# Editing a minibinder against an Escherichia coli stalk domain-containing protein

An arginine on one of the target's strands marks this binding site, where it meets a cluster of acidic side chains from a 72-residue minibinder. The target is a stalk domain-containing protein from Escherichia coli.

Target sequence: PSLYSARKTALALAVALSFAWQAPVFAHGGEAHMVPMDKTLKEFGADVQWDDYAQIFTLIKDGAYVKVKPGAQTAIVNGQSLALQVPVVMKDNKAWVSDTFINDVFQSGLDQTFQVEKRPHPLNALTADEIKQAVEIVKASADFKPNTRFTEISMLPPDKEAVWAFALENKPVDQPRKADVIMLDGKHIIEAVVDLQNNKLRSWQPIKDAHGMVLLDDFASVQNIINNSEEFAAAVKKRGITDAKKVITTPLTVGYFDGKDGLKQDARLLKVISYLDVGDGNYWAHPIENLVAVVDLEQKKSVKIEEG

Starting binder: MTVKQALNILYAQPTWSEDLQEVIDMLEEAIENSDAESDDDVEPSPEENKKLHFMFNILINKKIYRKYVRIH

This is the structural model for those sequences.
């Protein structure tokens, strides 16, 4: 079938990551701007035809006759060239289009009678205005303290069933748009939920028995701790590295220590991996093998060196 | 990587934090203060590049360890 052939032509994109950056074109978990072509056109009521020789979709709805080639920057709408904001994309043997595709392509010929209402996806990331709103609501709470740092603000999804009803049945989501707000007040973690639709704070929950995630300030703290560790310096020198300034440390959060080696189970510990800066601008490609430091952020000390 | 390329990656992140905003502000200021002929040619300074690297590692950690780490 012709759609199967179209799927094959879209699988050429390689993802190249050096710090686990994901290429924004194809390699993220969200569907914020791209939607499945087959489902979207079916919901719109358009006929879809595939010409395997030409590698072109023909899309037909009432008075609109559209030809579009995957990857192309234009479509032909009733014989007229139309610039596409986003090309049709083939990924995993499926065609994907932007969430504006129906309006952009069919509105030029049919906008008064058959226009599909554009609705924001309920899982879309929060907008800048929504983030500002959430911060303002949280700051207005009597429980908010001035030195609190916002460590994560994200969309709090509605129930899975509501998302599926939106996506598959075109039903509006009947739950308010919400923000999940994670804060750090000193060592204390707080999770607040904000109702953006009704402009109010929904919950304020101190999170017990947890450590915060690594922050920018933690990188500086770890570097200072490692710079003052004679055991780490010896391990680096043993590997033939004579200039300690070339060692770049990167902390990783660890989930659990079982109390072996005298380490407290509830201590705030980070594992630190290291890289060698060889002057090529790409130190992340040069890990120092078999060398892991364990750092206690509260004691501000390296408490263990693991060599392998 | 240019400052503009880095900003495009950071603008696309699905979550927000004060750390993310700090790095974005730093890089936007780098473009504004640049002597380069084109914004597309602005490179981060060594200090800006280090902070950018740390920010990318934080973003990776969030994909692995979520919002916070439970004790016990």
């Amino acid at each position: 079938p012709s759609l199967y052939s179209a799927r094959k032509t879209a699988l050429a994109l390689a993802v190249a990551l050096s710090f686990a950056w994901q290429a924004p074109v194809f390699a993220h978990g969200g569907e914020a701007h791209m939607v499945p072509m087959d489902k979207t056109l079916k919901e719109f009521g358009a006929d879809v035809q595939w010409d395997d020789y030409a590698q072109i979709f023909t899309l037909i709805k009432d008075g609109a006759y559209v030809k579009v080639k995957p990857g192309a920057q234009t479509a032909i709408v009733n014989g007229q060239s139309l610039a596409l904001q986003v090309p049709v994309v083939m990924k995993d043997n499926k065609a994907w289009v932007s969430d504006t595709f129906i309006n952009d392509v069919f509105q030029s010929g049919l906008d008064q009678t058959f226009q599909v209402e554009k609705r924001p996806h309920p899982l879309n990331a929060l907008t800048a205005d929504e983030i500002k709103q959430a911060v303002e609501i949280v700051k207005a709470s009597a429980d908010f303290k001035p030195n609190t740092r916002f460590t994560e603000i994200s969309m709090l999804p509605p129930d899975k069933e509501a998302v599926w009803a939106f996506a598959l049945e075109n039903k509006p989501v009947d739950q308010p748009r919400k923000a999940d707000v994670i804060m750090l007040d000193g060592k204390h973690i707080i999770e607040a939920v904000v109702d953006l639709q009704n402009n109010k704070l929904r919950s304020w929950q101190p999170i017990k028995d947890a450590h915060g995630m690594v922050l920018l300030d933690d990188f500086a703290s770890v570097q200072n701790i490692i710079n003052n560790s004679e055991e780490f310096a010896a391990a680096v020198k043993k590997r033939g590295i004579t200039d300690a300034k070339k060692v770049i440390t990167t902390p990783l959060t660890v989930g659990y220590f079982d109390g072996k080696d005298g380490l407290k189970q509830d201590a705030r510990l980070l594992k630190v991996i290291s890289y060698l800066d060889v002057g090529d601008g790409n130190y992340w490609a040069h890990p120092i093998e078999n060398l892991v430091a364990v750092v206690d952020l509260e004691q501000k000390k390296s408490v263990k060196i693991e060599e392998g | 990587m240019t400052v503009k390329q880095a900003l495009n990656i950071l603008y696309a992140q699905p979550t927000w934090s004060e750390d993310l905003q700090e790095v974005i502000d730093m890089l936007e200021e780098a473009i504004e203060n640049s002597d380069a002929e084109s914004d597309d040619d602005v490179e981060p300074s060594p200090e800006e590049n280090k902070k950018l690297h740390f920010m990318f590692n934080i973003l990776i950690n969030k994909k692995i360890y979520r919002k916070y780490v439970r004790i016990h």

Every structure and outcome here is predicted, and none comes from a binding measurement.

The binder's second helix faces that arginine, target R149. Its third helix lies across target L216, F219 and W284, and its tail runs alongside target K208 to H211. Each mutant is compared with the working design, the best so far, which is initially the starting binder.

## E to K at position 18, K to I at position 67

Binder E18 forms a salt bridge with target R149 and hydrogen-bonds to the F150 backbone. Binder K67, in the tail, pairs with target D180 and E191 and touches I182. This mutant is predicted to weaken binding greatly, and it has no reliable pose. Both edits remove charge complementarity, a likely cause, though their shares cannot be separated.

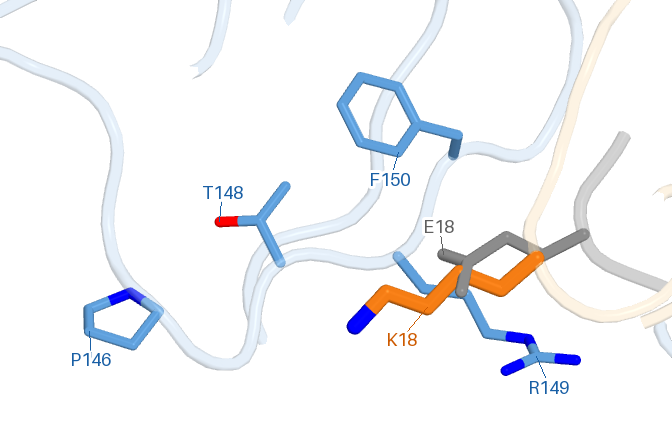
E to K at position 18, overlaid on the earlier pose, with the old side chain gray, the new one orange, and target residues including R149 and F150 blue. Here and below, any dashes link polar atoms that lie close in one sampled model; some don't hold up in repeat predictions, and the text doesn't count them.

## S to Y at position 17, E to S at position 18

Binder S17 rests against target T151, next to E18 and its salt bridge to target R149. Weaker binding is predicted. Binder Y17 now touches target E152, while S18 makes only a backbone hydrogen bond with target T151. Binder E22 also loses its bridge to target R149, so poorer pairing with the arginine may be responsible.

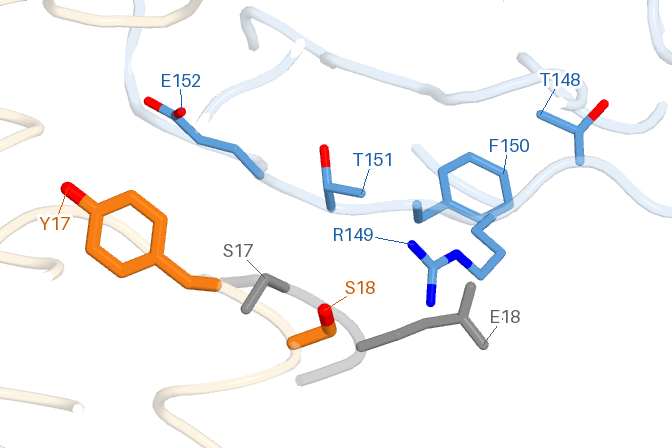
S to Y at position 17 and E to S at position 18, beside target T148 to E152.

## D to I at position 19, V to L at position 69

Binder D19 pairs with target R149 and hydrogen-bonds to the L216 backbone. Binder V69 shares a backbone hydrogen bond with target H211 and sits against T253 and G255. The edits are predicted to weaken binding sharply, leaving no dependable pose. Isoleucine cannot make aspartate's polar contacts, and leucine may also crowd the tail.

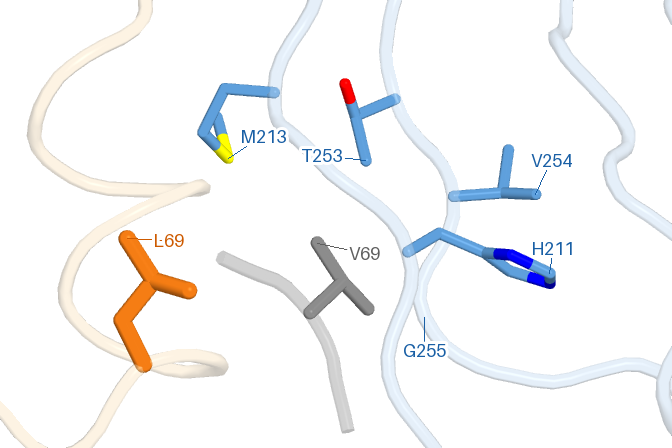
V to L at position 69, overlaid on the earlier pose near target H211, T253 and G255.

## M to V at position 1, V to W at position 23

Binder M1 has no lasting target contact, and V23, in the second helix, only grazes target L216. Predicted binding weakens greatly, and the binder cannot be placed with confidence. Those sparse contacts do not explain the loss, although tryptophan might be too bulky here.

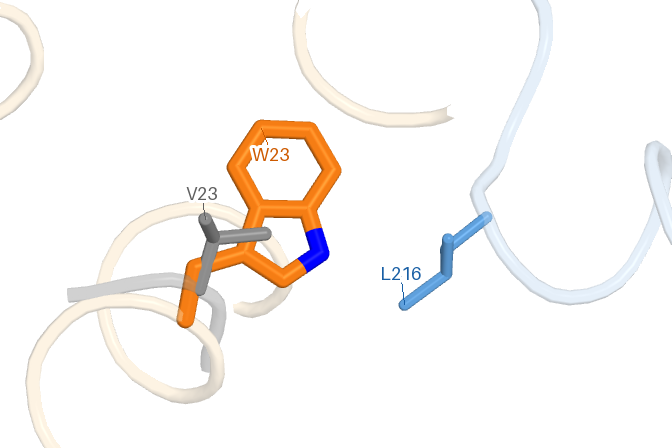
V to W at position 23, beside target L216.

## I to W at position 60, K to R at position 62

In the binder's third helix, I60 makes no consistent contact, while K62 hydrogen-bonds to the backbone of target T151. Binding is predicted to stay about the same, so the edits are set aside. Binder W60 finds no partner, and R62 keeps the hydrogen bond, suggesting that arginine can stand in for lysine. Binder E22 loses target R149 and binder V69 loses target G255, without evident net cost.

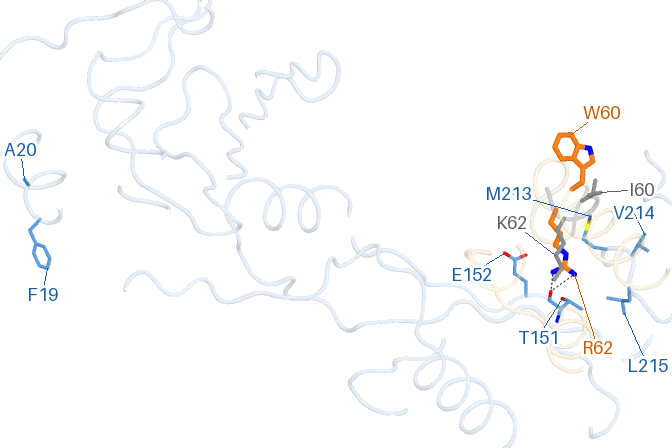
I to W at position 60 and K to R at position 62, with target F19, T151 and M213.

## D to N at position 19, R to E at position 66

Binder D19 links target R149 and L216, whereas R66, in the tail, merely brushes target M213. The pair is predicted to weaken binding severely, and no trustworthy pose emerges. Asparagine keeps aspartate's shape without its charge, which hints that the charge matters, but the reversal at position 66 could also contribute.

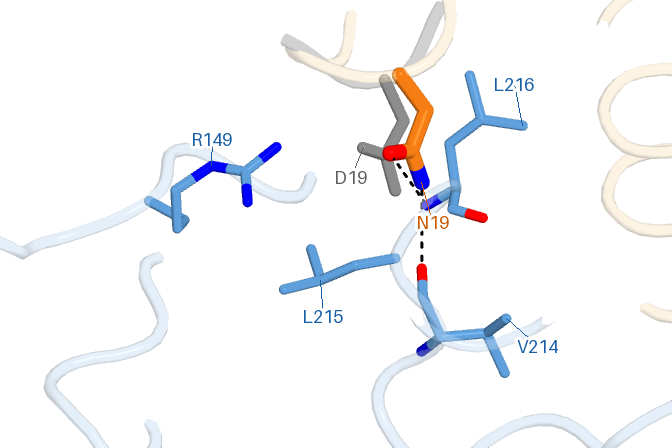
D to N at position 19, near target R149 and L216.

## I to V at position 60, K to Y at position 62

Binder I60 lacks a steady partner, and K62 reaches the backbone of target T151. This mutant is predicted to strengthen binding and becomes the working design. Binder Y62 retains the hydrogen bond and adds packing against target M213, while binder K67 gains a backbone hydrogen bond to target E152. An aromatic ring suits a methionine neighbour and plausibly explains the gain. Binder V60 makes no steady contact, though an indirect contribution remains possible.

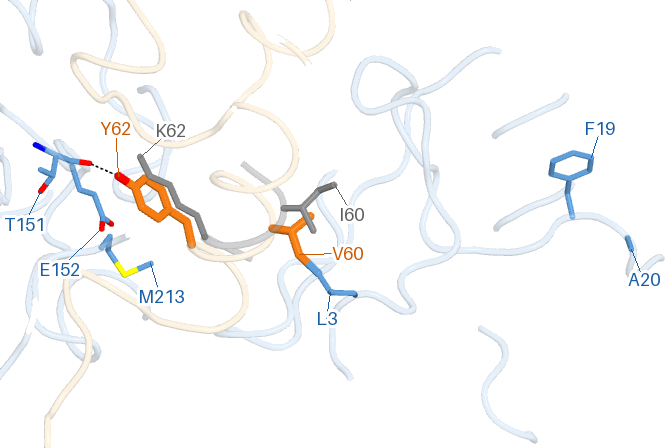
I to V at position 60 and K to Y at position 62, with target T151, E152 and M213.

## M to L at position 55, N to V at position 57

On the third helix, binder M55 skims target L216, and binder N57 lightly touches target F219 and T250. Predicted binding hardly changes, and neither edit is kept. Binder L55 stays marginal, V57 packs against target F219, and binder Y62 gains packing and a hydrogen bond with target E152. Added contacts need not improve a design.

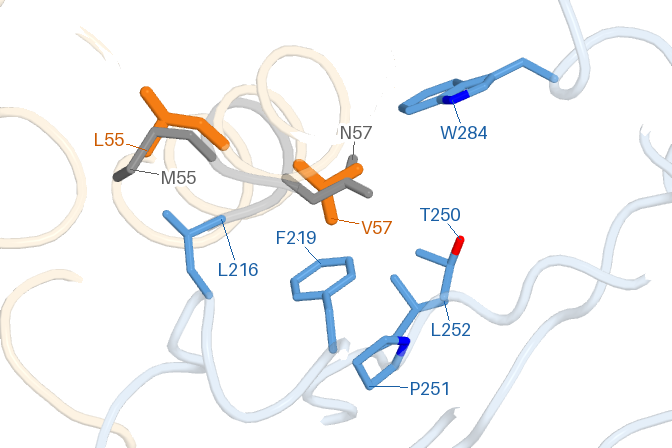
M to L at position 55 and N to V at position 57, near target L216, F219 and T250.

## N to T at position 57, I to K at position 71

Binder N57 is only loosely engaged, but I71 lies against target D209, A210 and H211, sharing a backbone hydrogen bond with D209. These edits are predicted to weaken binding. Binder T57 packs against target F219 and T250, but K71 loses steady contact. The pose shifts, separating binder Y62 from target T151 and binder K67 from target D180. Lysine probably anchors the tail less well than isoleucine.

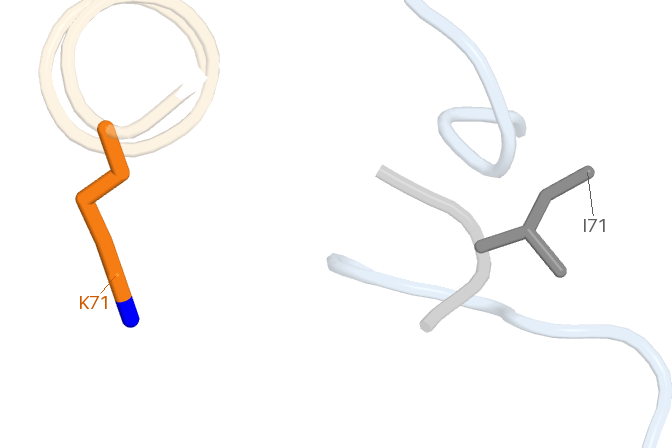
I to K at position 71, with the old binder overlaid on the new pose and no target residue close enough to draw.

## N to W at position 8, K to Y at position 67

Binder N8, in the first helix, has no regular partner, while K67 bridges target D180 and E191. A large weakening of binding is predicted. Neither new side chain holds a contact, the pose shifts, and binder Y68 leaves target I182 and I189. Binder R70 picks up target D180, but apparently cannot make up for the lost lysine.

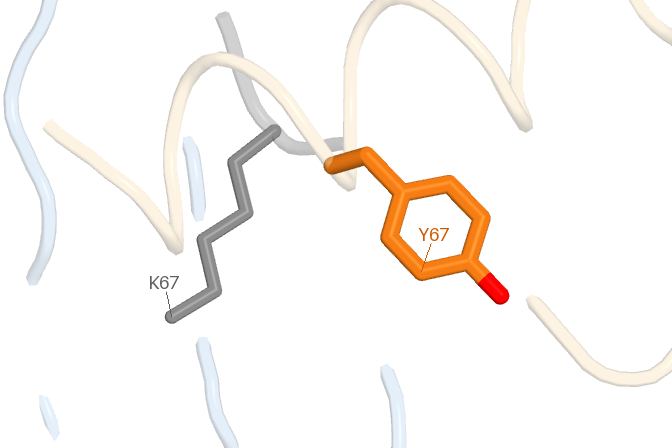
K to Y at position 67, with the old binder overlaid on the new pose and no target residue within drawing range.

## S to Y at position 17, D to I at position 19

Binder S17 touches target T151, and binder D19 engages target R149 and L216. Binding is expected to weaken drastically, with no convincing pose. Losing the aspartate is the likelier cause, since an earlier mutant carrying Y17 still held a pose.

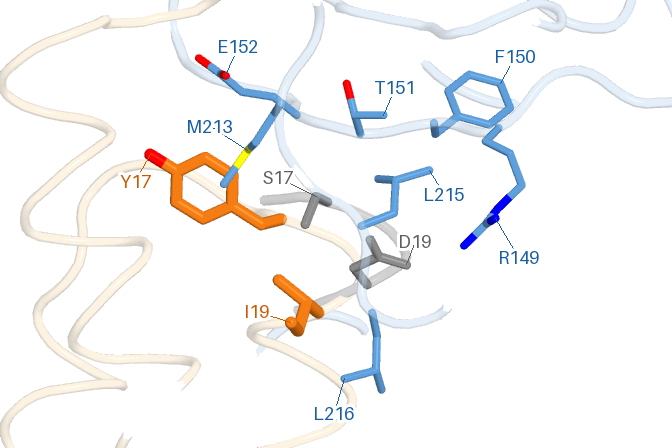
S to Y at position 17 and D to I at position 19, near target R149, T151 and L216.

## D to Q at position 19, V to D at position 23

Binder D19 bonds to target R149 and the backbone of L216, a residue that binder V23 just reaches. The mutant is predicted to weaken binding greatly, and its placement is uncertain. An acid one helical turn away seems unable to replace D19, and may itself sit poorly beside the target's leucine.

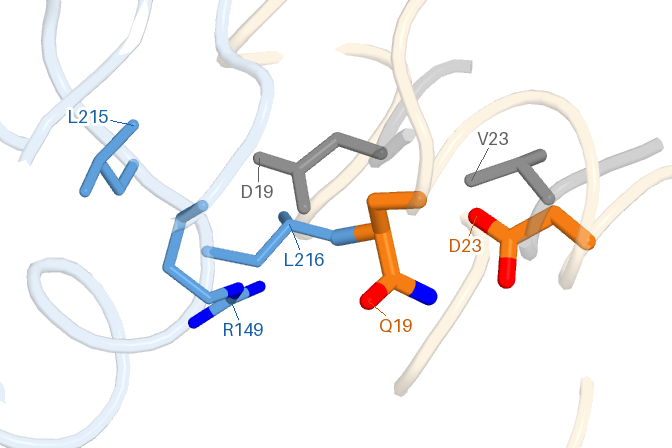
D to Q at position 19 and V to D at position 23, with target R149, L215 and L216.

## E to Q at position 18, R to M at position 66

In the working design, binder E18 packs against target R149 and F150 and hydrogen-bonds to the F150 backbone. Binder R66 grazes target E152. Predicted binding weakens. Binder Q18 preserves the glutamate's contacts, M66 has none, and binder Y62 and Y65 lose their holds on target T151 and M213, respectively. Each edit removes a charge near an opposite one, which may reduce attraction even without a salt bridge.

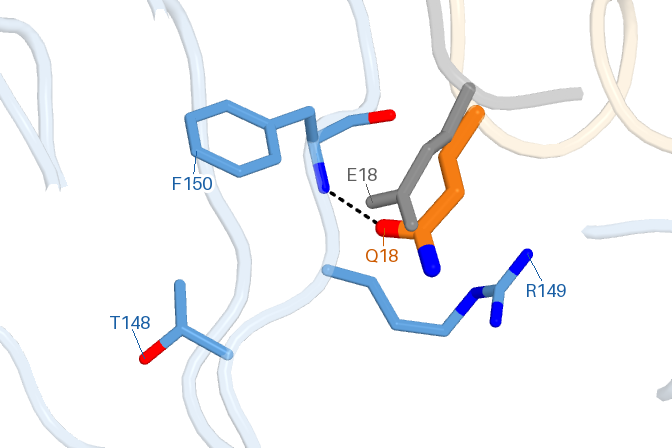
E to Q at position 18, beside target T148, R149 and F150.

## A to I at position 12, N to V at position 61

Binder A12, in the first helix, makes no stable contact, and N61, in the third, only skims target M213, L252 and T253. Together the edits are predicted to weaken binding sharply, and no clear pose results. The contacts offer little explanation, though branched side chains might disturb the binder's helices.

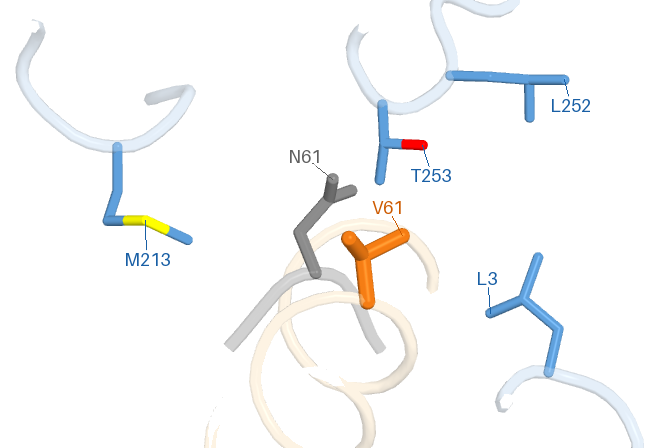
N to V at position 61, overlaid on the earlier pose near target M213, L252 and T253.

## H to F at position 53, N to Q at position 61

Binder H53 rests on target W284, while binder N61 scarcely reaches target M213, L252 and T253. Stronger binding is predicted, and both edits join the working design. Binder F53 nestles among target T250, Y275, Y283 and W284. Binder Q61 hydrogen-bonds to the backbones of target P251 and T253 and to the T253 side chain, and packs against L252. Phenylalanine probably suits the aromatic patch, and glutamine's extra length seems to bring its amide within reach. Either or both could account for the gain.

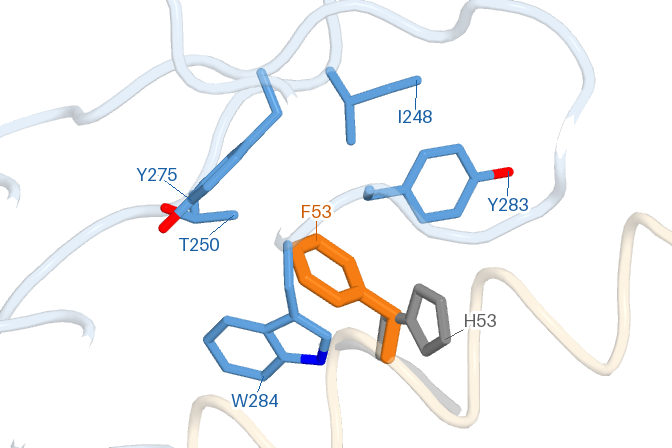
H to F at position 53, among target T250, Y275, Y283 and W284.

## V to E at position 60, R to E at position 66

Binder V60 now touches target L13, and binder R66 forms a salt bridge with target E152. This mutant is predicted to weaken binding greatly. Binder E60 loses the hydrophobic contact, and E66 sits near the like charge of target E152. The pose shifts, and binder K67 loses target D180 and I182. Repulsion and lost packing are both plausible causes.

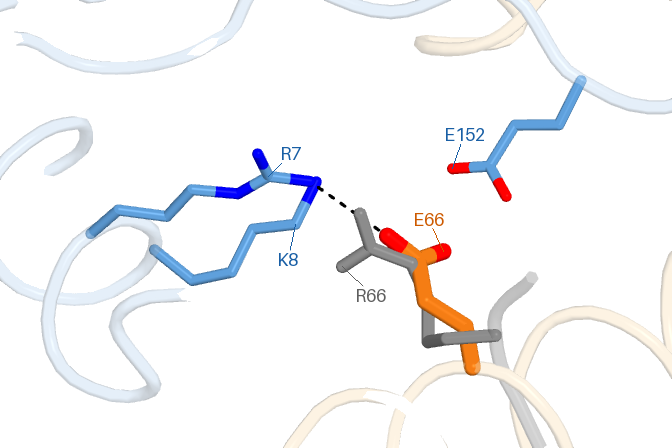
R to E at position 66, with target R7, K8 and E152.

## The best design and what the target wants

The best design carries H to F at position 53, I to V at position 60, N to Q at position 61 and K to Y at position 62. It is predicted to bind far more strongly than the start, with a confidently modelled interface.

Final binder: MTVKQALNILYAQPTWSEDLQEVIDMLEEAIENSDAESDDDVEPSPEENKKLFFMFNILVQYKIYRKYVRIH

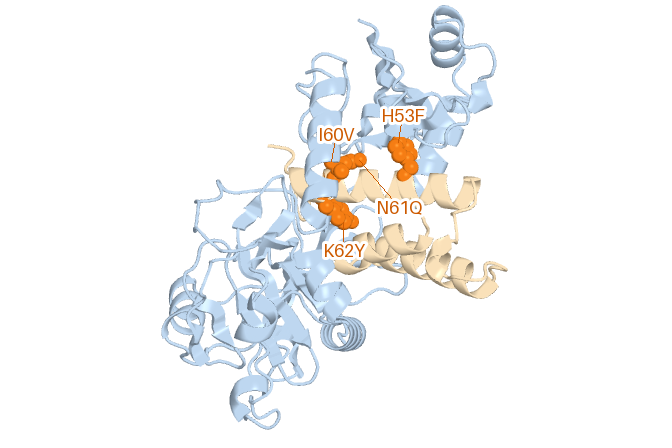
The final complex, with the target pale blue, the binder pale orange and side chains that differ from the start as orange spheres.

The predictions favor matched charges: acids at binder positions 18 and 19 for target R149, lysine at 67 for target D180 and E191, and arginine at 66 for target E152. Along the third helix, they favor phenylalanine at 53 for the aromatic patch, glutamine at 61 for backbone hydrogen bonds, and tyrosine at 62 against target M213, accompanied by valine at 60. In the tail, hydrophobic V69 and I71 combine packing with backbone pairing. Binder W16, F54, I58 and Y68 also cover hydrophobic surface, though none was varied.

The predictions disfavor removing or reversing those charges, especially at binder D19, where every replacement accompanies a large loss. They also caution against charge at positions 60 and 71, tryptophan or aspartate at 23, and branched side chains at 12 and 61. Because all edits come in pairs, each single-position preference remains an inference.